Target, phage tail assembly chaperone G from Eubacteriales: MKIKLNIDNKEKIFYLKKVKGSLYRRFLEIQQILIDSENSEKGYGLEHFDMMVTFICQAFNNQFTENELLDDIGADEITLKFYEIAKFVSDKTAEGMKRISKN

Starting design, a 79-residue minibinder: NNTKQKLLLRVVMLMFKLLQMAQSSSISDKGAKEVEKFLDKVAEEAQKSLNSPNFEEIMAELAKELEAMLKKVKKSLQQ

Computed backbone of the complex, before any changes:
């Protein structure tokens, strides 16, 4: 998985190859926050967007800052990139659970 | 732009809820695969629509499809 960013007028490509334990743990925390928000009258908002931004940076080992991410790509692309990474993390988890006969 | 972001955020959150349900041990393997294929299609359509003049219509339709799938899966888990 990769993300392409323009930083200081240079195109840079960053890779997510391996789901580290810290990234997986953060994914589980975000998953729980979203579940808890489901029945909230407040719904989804800025706090969830900020979580997505931080998570994307963490997924790429903080090789770019949140401002560098926010200054280059639109909010809609950030939202879809978050889902893309979450799907990648989920797929790796599902493979592991199948080997344990959980799914 | 704010309206565009809210619609997309709603779609992505619905996709994430379905993804969680597909990971649940309460759903059958066949049900999980069906949901995952549906989510892959929705993600592809959402990505293609980012620069479309019909973006808002597409997001509204995807949200309706996602809500219908959520109800279907929730009902099957209750049975």

The site is largely helical. Binder helix 1 lies along a nonpolar stretch of the target that includes F27, L34, Y44, M52, L80 and Y83, bordered by the charges of E38, D76 and K87, while helix 2 adds contacts at the side. All structures here are models, and every effect on binding is a prediction drawn from them. Each mutant is compared with the parent sequence, the best design up to that point.

## M15→F

Next to the parent sequence, the M15→F mutant is predicted to bind worse. Binder M15, in helix 1, rests against target Y83. A rigid ring may fit there less easily than flexible methionine, but the mutant cannot be placed reliably, so the cause is uncertain. Methionine stays.

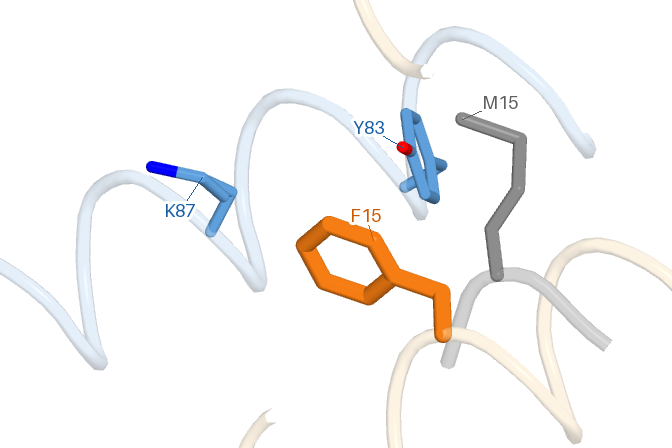
M15→F near target Y83 and K87, with the old side chain gray, the new one orange and target residues blue. Here and below, any dashes link polar atoms that lie close in one sampled model; only those that persist from model to model count as bonds in the text.

## Q20→R

With Q20→R, predicted binding stays about where it was. This helix 1 position trades contact with target Q31 for a hydrogen bond to its neighbor Q32. One polar partner seems about as good as the other, and the parent sequence stands.

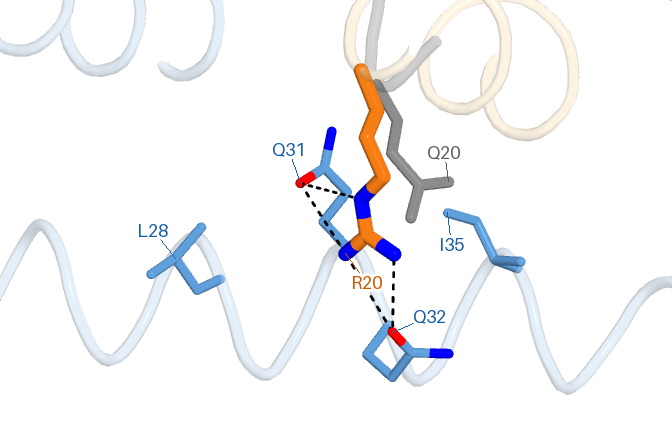
Q20→R with target L28, Q31, Q32 and I35.

## S24→K

Consider S24→K, which leaves computed binding essentially alone. Neither serine nor lysine at this loop position holds a steady contact with the target, so the added charge has no evident partner. It is not kept.

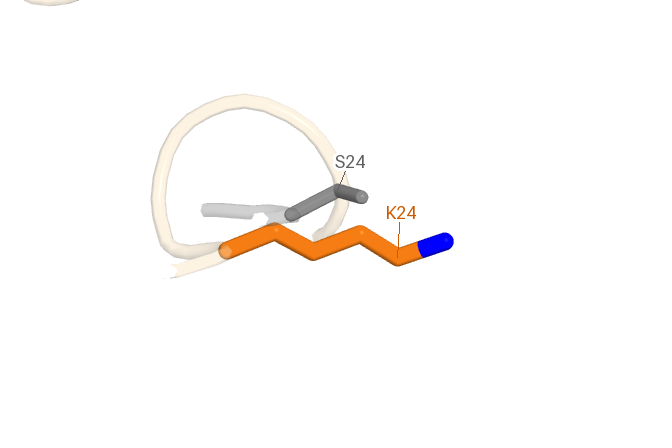
S24→K, with no target residue close enough to draw.

## F16→L

The predicted consequence of F16→L is greatly strengthened binding. In mid-helix 1, phenylalanine touches target F27, Q31, L34 and A86. Leucine instead meets L34, F82 and Y83, with a backbone hydrogen bond to Q31. Nearby, binder M13 gains contact with target E38, binder K17 with target I35, and binder Q20 hydrogen-bonds to target Q32. The smaller side chain probably lets the whole helix seat better. This mutant becomes the parent sequence.

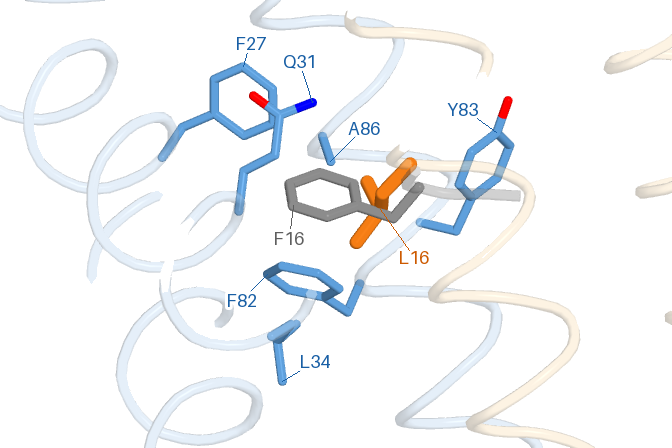
F16→L among target F27, Q31, L34, F82, Y83 and A86.

## M13→T, M15→Y, L50→N

M13→T, M15→Y and L50→N together send predicted binding far down. Threonine keeps target E38 and adds I35, and tyrosine still meets Y83, but asparagine in helix 2 retains only L80 of leucine's partners, losing D76. Binder V12 and A46 also lose contacts. Poorer nonpolar packing is plausible, though no single replacement can be blamed. All are dropped.

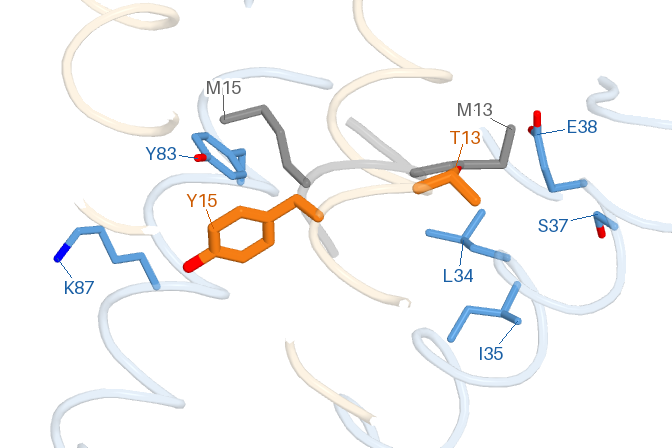
M13→T and M15→Y near target L34, I35, E38 and Y83.

## A43→F

The A43→F mutant should, by prediction, bind more avidly than the parent sequence. From helix 2, alanine reaches only target Y83, whereas phenylalanine spans L80, Y83 and E84. The ring apparently covers surface that a methyl group leaves open, and it is carried forward.

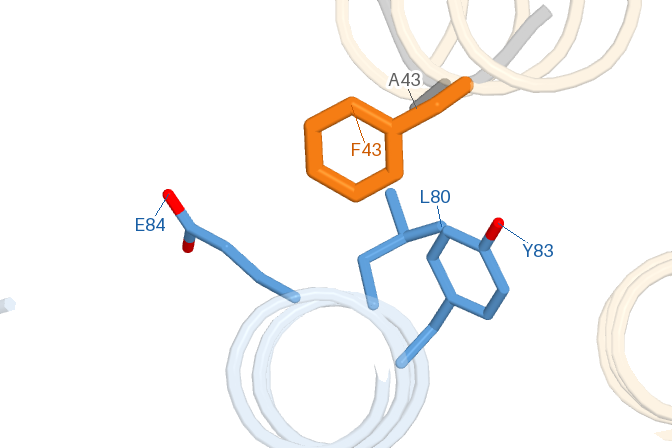
A43→F against target L80, Y83 and E84.

## R10→Y, L19→E, D29→L

With R10→Y, L19→E and D29→L, the mutant is predicted to bind worse than the parent sequence. Tyrosine touches target E38 and Y44 but forfeits arginine's salt bridge to E38. Glutamate pairs with target K87, where leucine had packed, yet sits near the like charge of D91. Position 29 makes no steady contact either way. The new ion pair may not repay these costs, and the set is discarded.

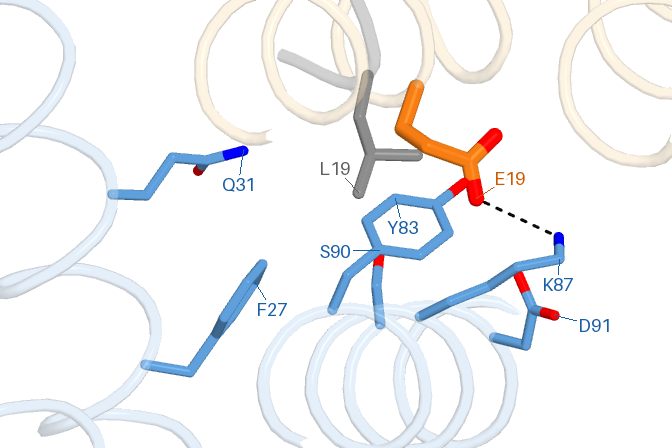
L19→E near target Y83, K87, S90 and D91.

## K17→T

Under K17→T, computed binding hardly moves. Lysine lies against target I35 and forms a salt bridge with E38, while threonine only grazes Q31 and I35. Binder K6 and Q23 gain contacts as Q20 loses some, so either these offset the loss or the bridge is worth little. Lysine remains.

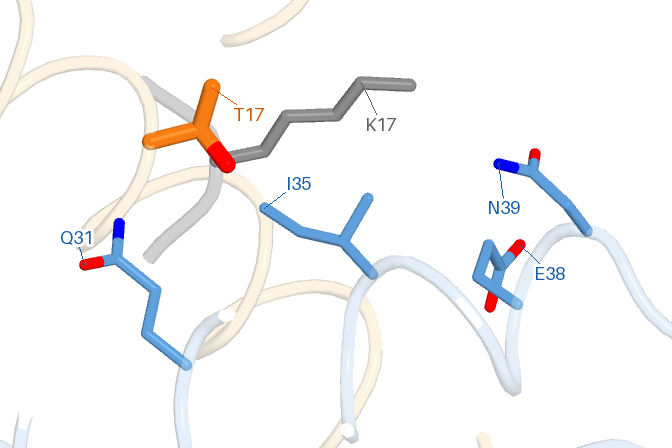
K17→T with target Q31, I35, E38 and N39.

## Q5→S

Take Q5→S, which is predicted to leave binding much as it is. Early in helix 1, glutamine touches target A75 and hydrogen-bonds to T79; serine merely brushes D76. The glutamine contacts seem to contribute little, and the parent sequence is unchanged.

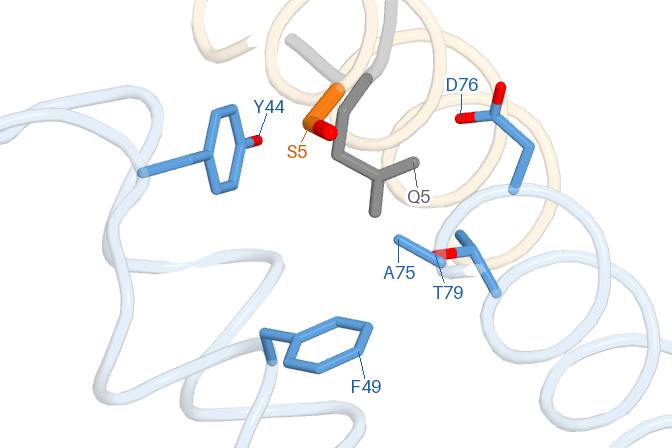
Q5→S near target A75, D76 and T79.

## L9→A

The modeled consequence of L9→A is strengthened binding. Leucine in helix 1 contacts target Y44 and M52, and alanine only Y44. The contacts alone do not explain the gain, though alanine favors helices and may relieve crowding. The replacement joins the parent sequence.

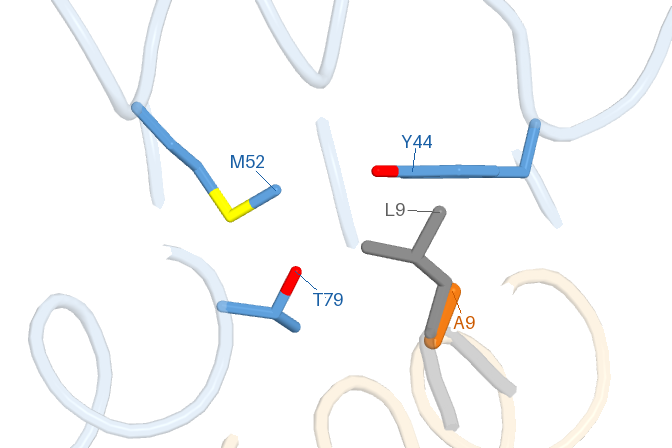
L9→A with target Y44, M52 and T79.

## K4→H, L8→I, F55→M

K4→H, L8→I and F55→M on the binder leave predicted binding roughly flat. Isoleucine keeps leucine's partners, target D76, T79 and L80. Position 4, and position 55 in helix 3, only skim D76 before and after. The interface is little altered, and none is adopted.

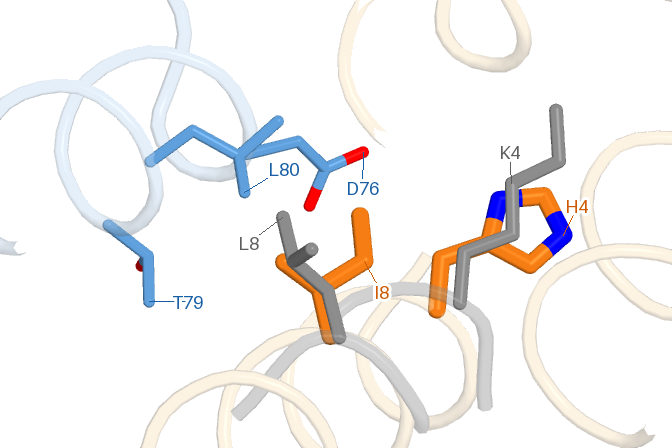
L8→I and K4→H beside target D76, T79 and L80.

## Q23→W

The Q23→W mutant is expected to bind less avidly than the parent sequence. At the end of helix 1, tryptophan spreads over target Y24, S90, T93 and A94 but gives up glutamine's hydrogen bond to S90, and binder A46 loses target L80. Bulk seems a poor substitute for polar pairing here, so it is set aside.

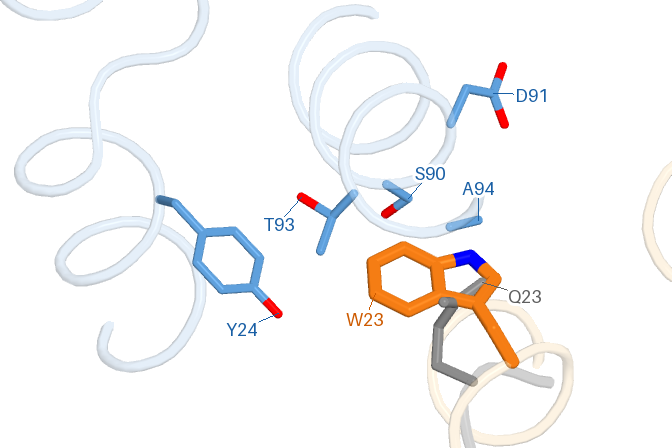
Q23→W with target Y24, S90, D91, T93 and A94.

## M15→V, L16→Y, Q20→N

Compared with the parent sequence, the mutant carrying M15→V, L16→Y and Q20→N is predicted to bind far worse. These helix 1 positions had engaged target Y83, the pocket around L34 and F82, and Q32, respectively. No dependable bound arrangement emerges. Restoring a ring at 16 is a suspect, given the phenylalanine result, but is not isolated. None is kept.

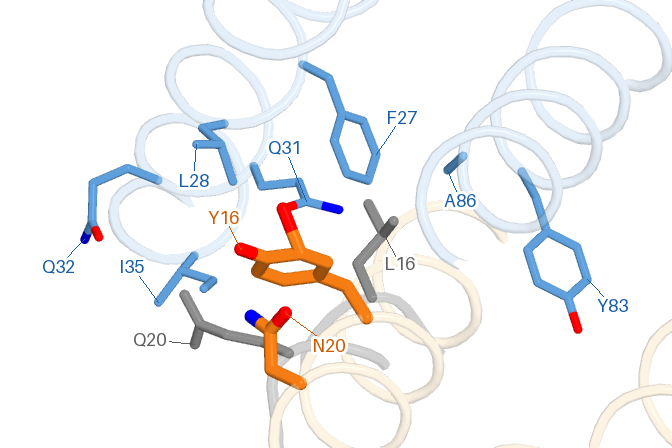
L16→Y and Q20→N near target F27, Q31, Q32, I35 and Y83.

## L16→Q

With L16→Q, predicted binding goes down. Glutamine adds a hydrogen bond to target Q31 and keeps F82, but loses L34 and Y83. An amide is costly to strip of water, which suggests that this pocket prefers a nonpolar occupant of moderate size. Leucine stays.

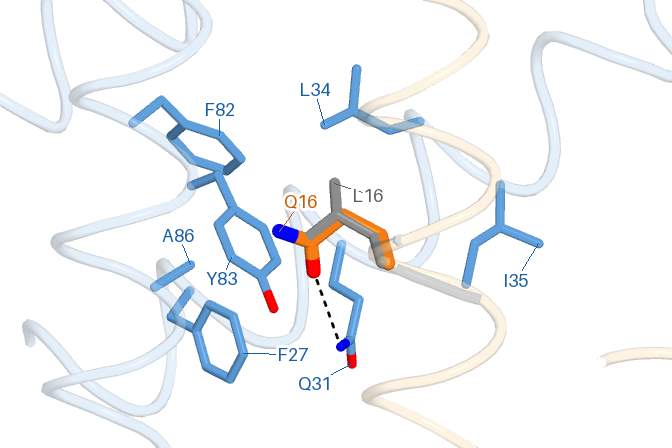
L16→Q among target Q31, L34, F82 and Y83.

## L50→Y

Consider L50→Y, which worsens computed binding. Leucine in helix 2 covers target D76 and L80, but tyrosine touches only D76. The binder also loses K17's salt bridge and the contacts of L19 and A46, suggesting that the ring shifts its seating. The replacement is dropped.

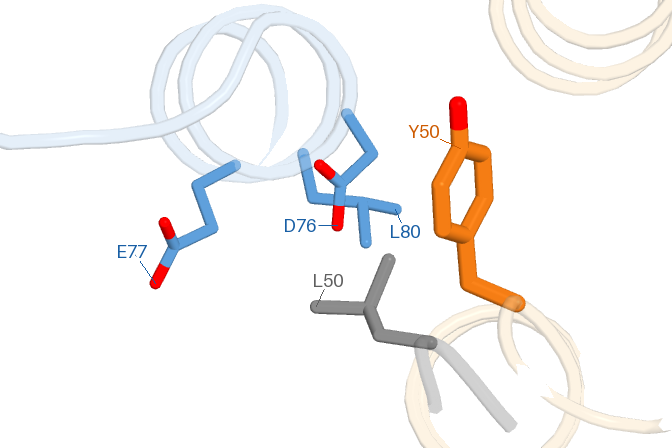
L50→Y beside target D76, E77 and L80.

## M15→I, E36→W, F43→L

The predicted consequence of M15→I, E36→W and F43→L is greatly weakened binding. Isoleucine still meets target Y83. Tryptophan in helix 2 removes a negative charge near target D91 and lies across K87, S90 and D91. Leucine at 43 no longer reaches target L80, and binder L16 loses target Y83. These losses may outweigh the charge relief, but the effects cannot be separated. The parent sequence stands.

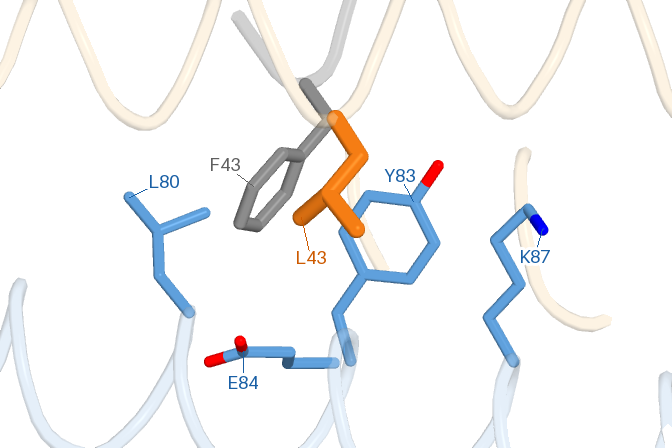
F43→L with target L80, Y83, E84 and K87.

## R10→N, V12→W, F43→W

R10→N, V12→W and F43→W take modeled binding far below that of the parent sequence. Asparagine abandons the salt bridge with target E38. Tryptophan at 12 extends beyond valine's partner, target T79, to L34, Y44 and M52, while binder L8 loses T79. Tryptophan at 43 exchanges packing against target L80 for a hydrogen bond to its backbone. Crowding and the lost bridge may both contribute, and all are discarded.

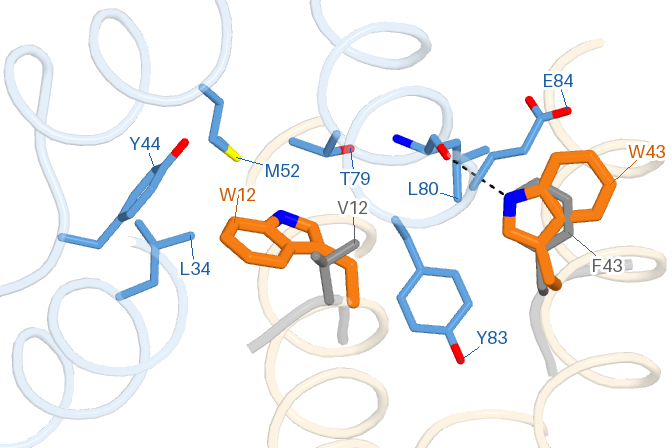
V12→W and F43→W with target L34, Y44, M52, T79, L80, Y83 and E84.

## K4→R, Q5→F, Q23→H

The K4→R, Q5→F, Q23→H mutant is expected to bind more avidly than the parent sequence. Arginine turns a glancing contact with target D76 into a salt bridge. Phenylalanine leaves target A75 and nestles among Y44, G45, H48, F49 and M52. Histidine keeps the hydrogen bond to target S90, adds one to D91 and touches A94. Although binder K17 loses its salt bridge, both ends of helix 1 appear better anchored. The replacements are carried forward together, their individual shares unknown.

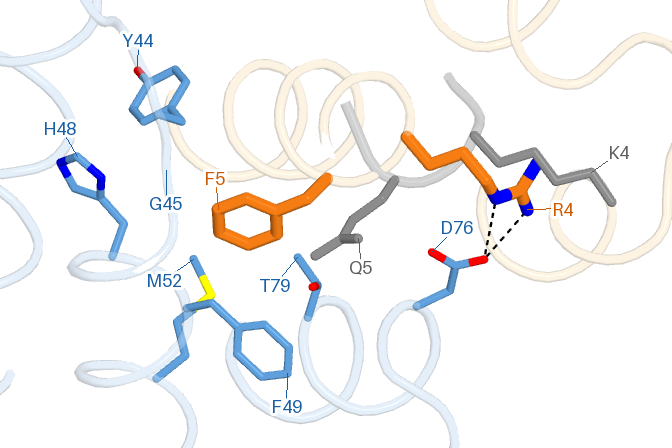
Q5→F and K4→R with target Y44, H48, F49, M52 and D76.

## K6→Q

Next to the parent sequence, the K6→Q mutant is predicted to bind about equally well. Lysine hydrogen-bonds to the backbone of target loop residues K42 and Y44, and leans on Y44. Glutamine keeps both Y44 interactions, so the charge and the K42 bond seem dispensable. Lysine is retained.

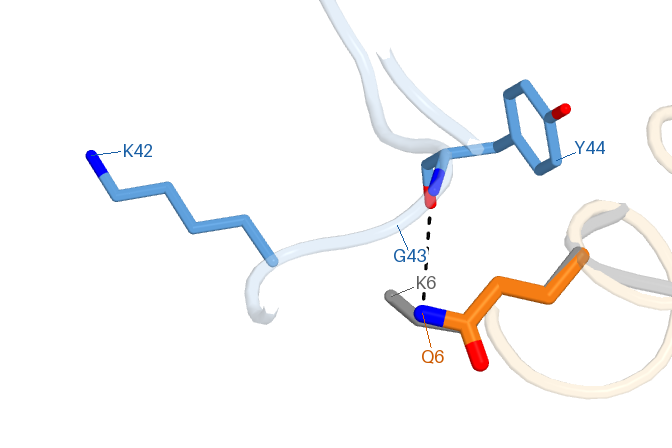
K6→Q beside target K42, G43 and Y44.

## What the target favors

The best design carries K4→R, Q5→F, L9→A, F16→L, Q23→H and A43→F. It is predicted to bind far better than the starting design, with a confidently modeled interface.

Final sequence: NNTRFKLLARVVMLMLKLLQMAHSSSISDKGAKEVEKFLDKVFEEAQKSLNSPNFEEIMAELAKELEAMLKKVKKSLQQ

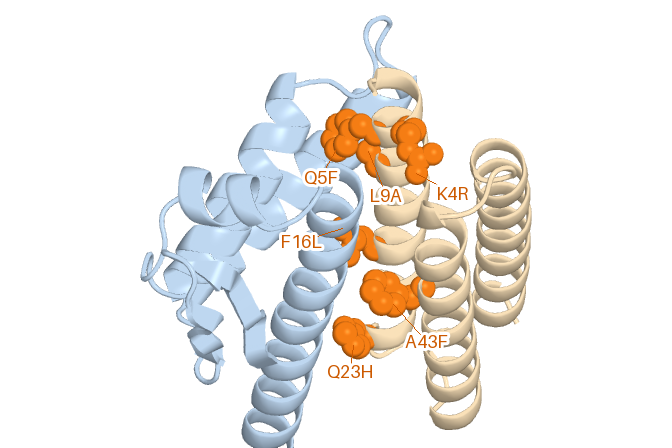
The final complex, target pale blue and binder pale orange, with side chains that differ from the start as orange spheres.

The predictions favor nonpolar side chains sized to their places: leucine at binder position 16 near target F27 and Y83, alanine at 9 against target Y44, and flexible methionine at 15 on target Y83. Target L80 is best covered by binder F43 and L50, with L8 alongside.

With evidence only from combined replacements, they also favor an aromatic ring at binder position 5 near target F49, arginines at 4 and 10 facing target D76 and E38, and histidine at 23 bonding to target S90 and D91. Binder positions 6, 17, 20 and 24 tolerate the polar replacements tried singly.

The models argue against phenylalanine at binder positions 15 and 16, glutamine at 16, tryptophan at 23 and tyrosine at 50. On this target, touching more residues is no guarantee of better predicted binding.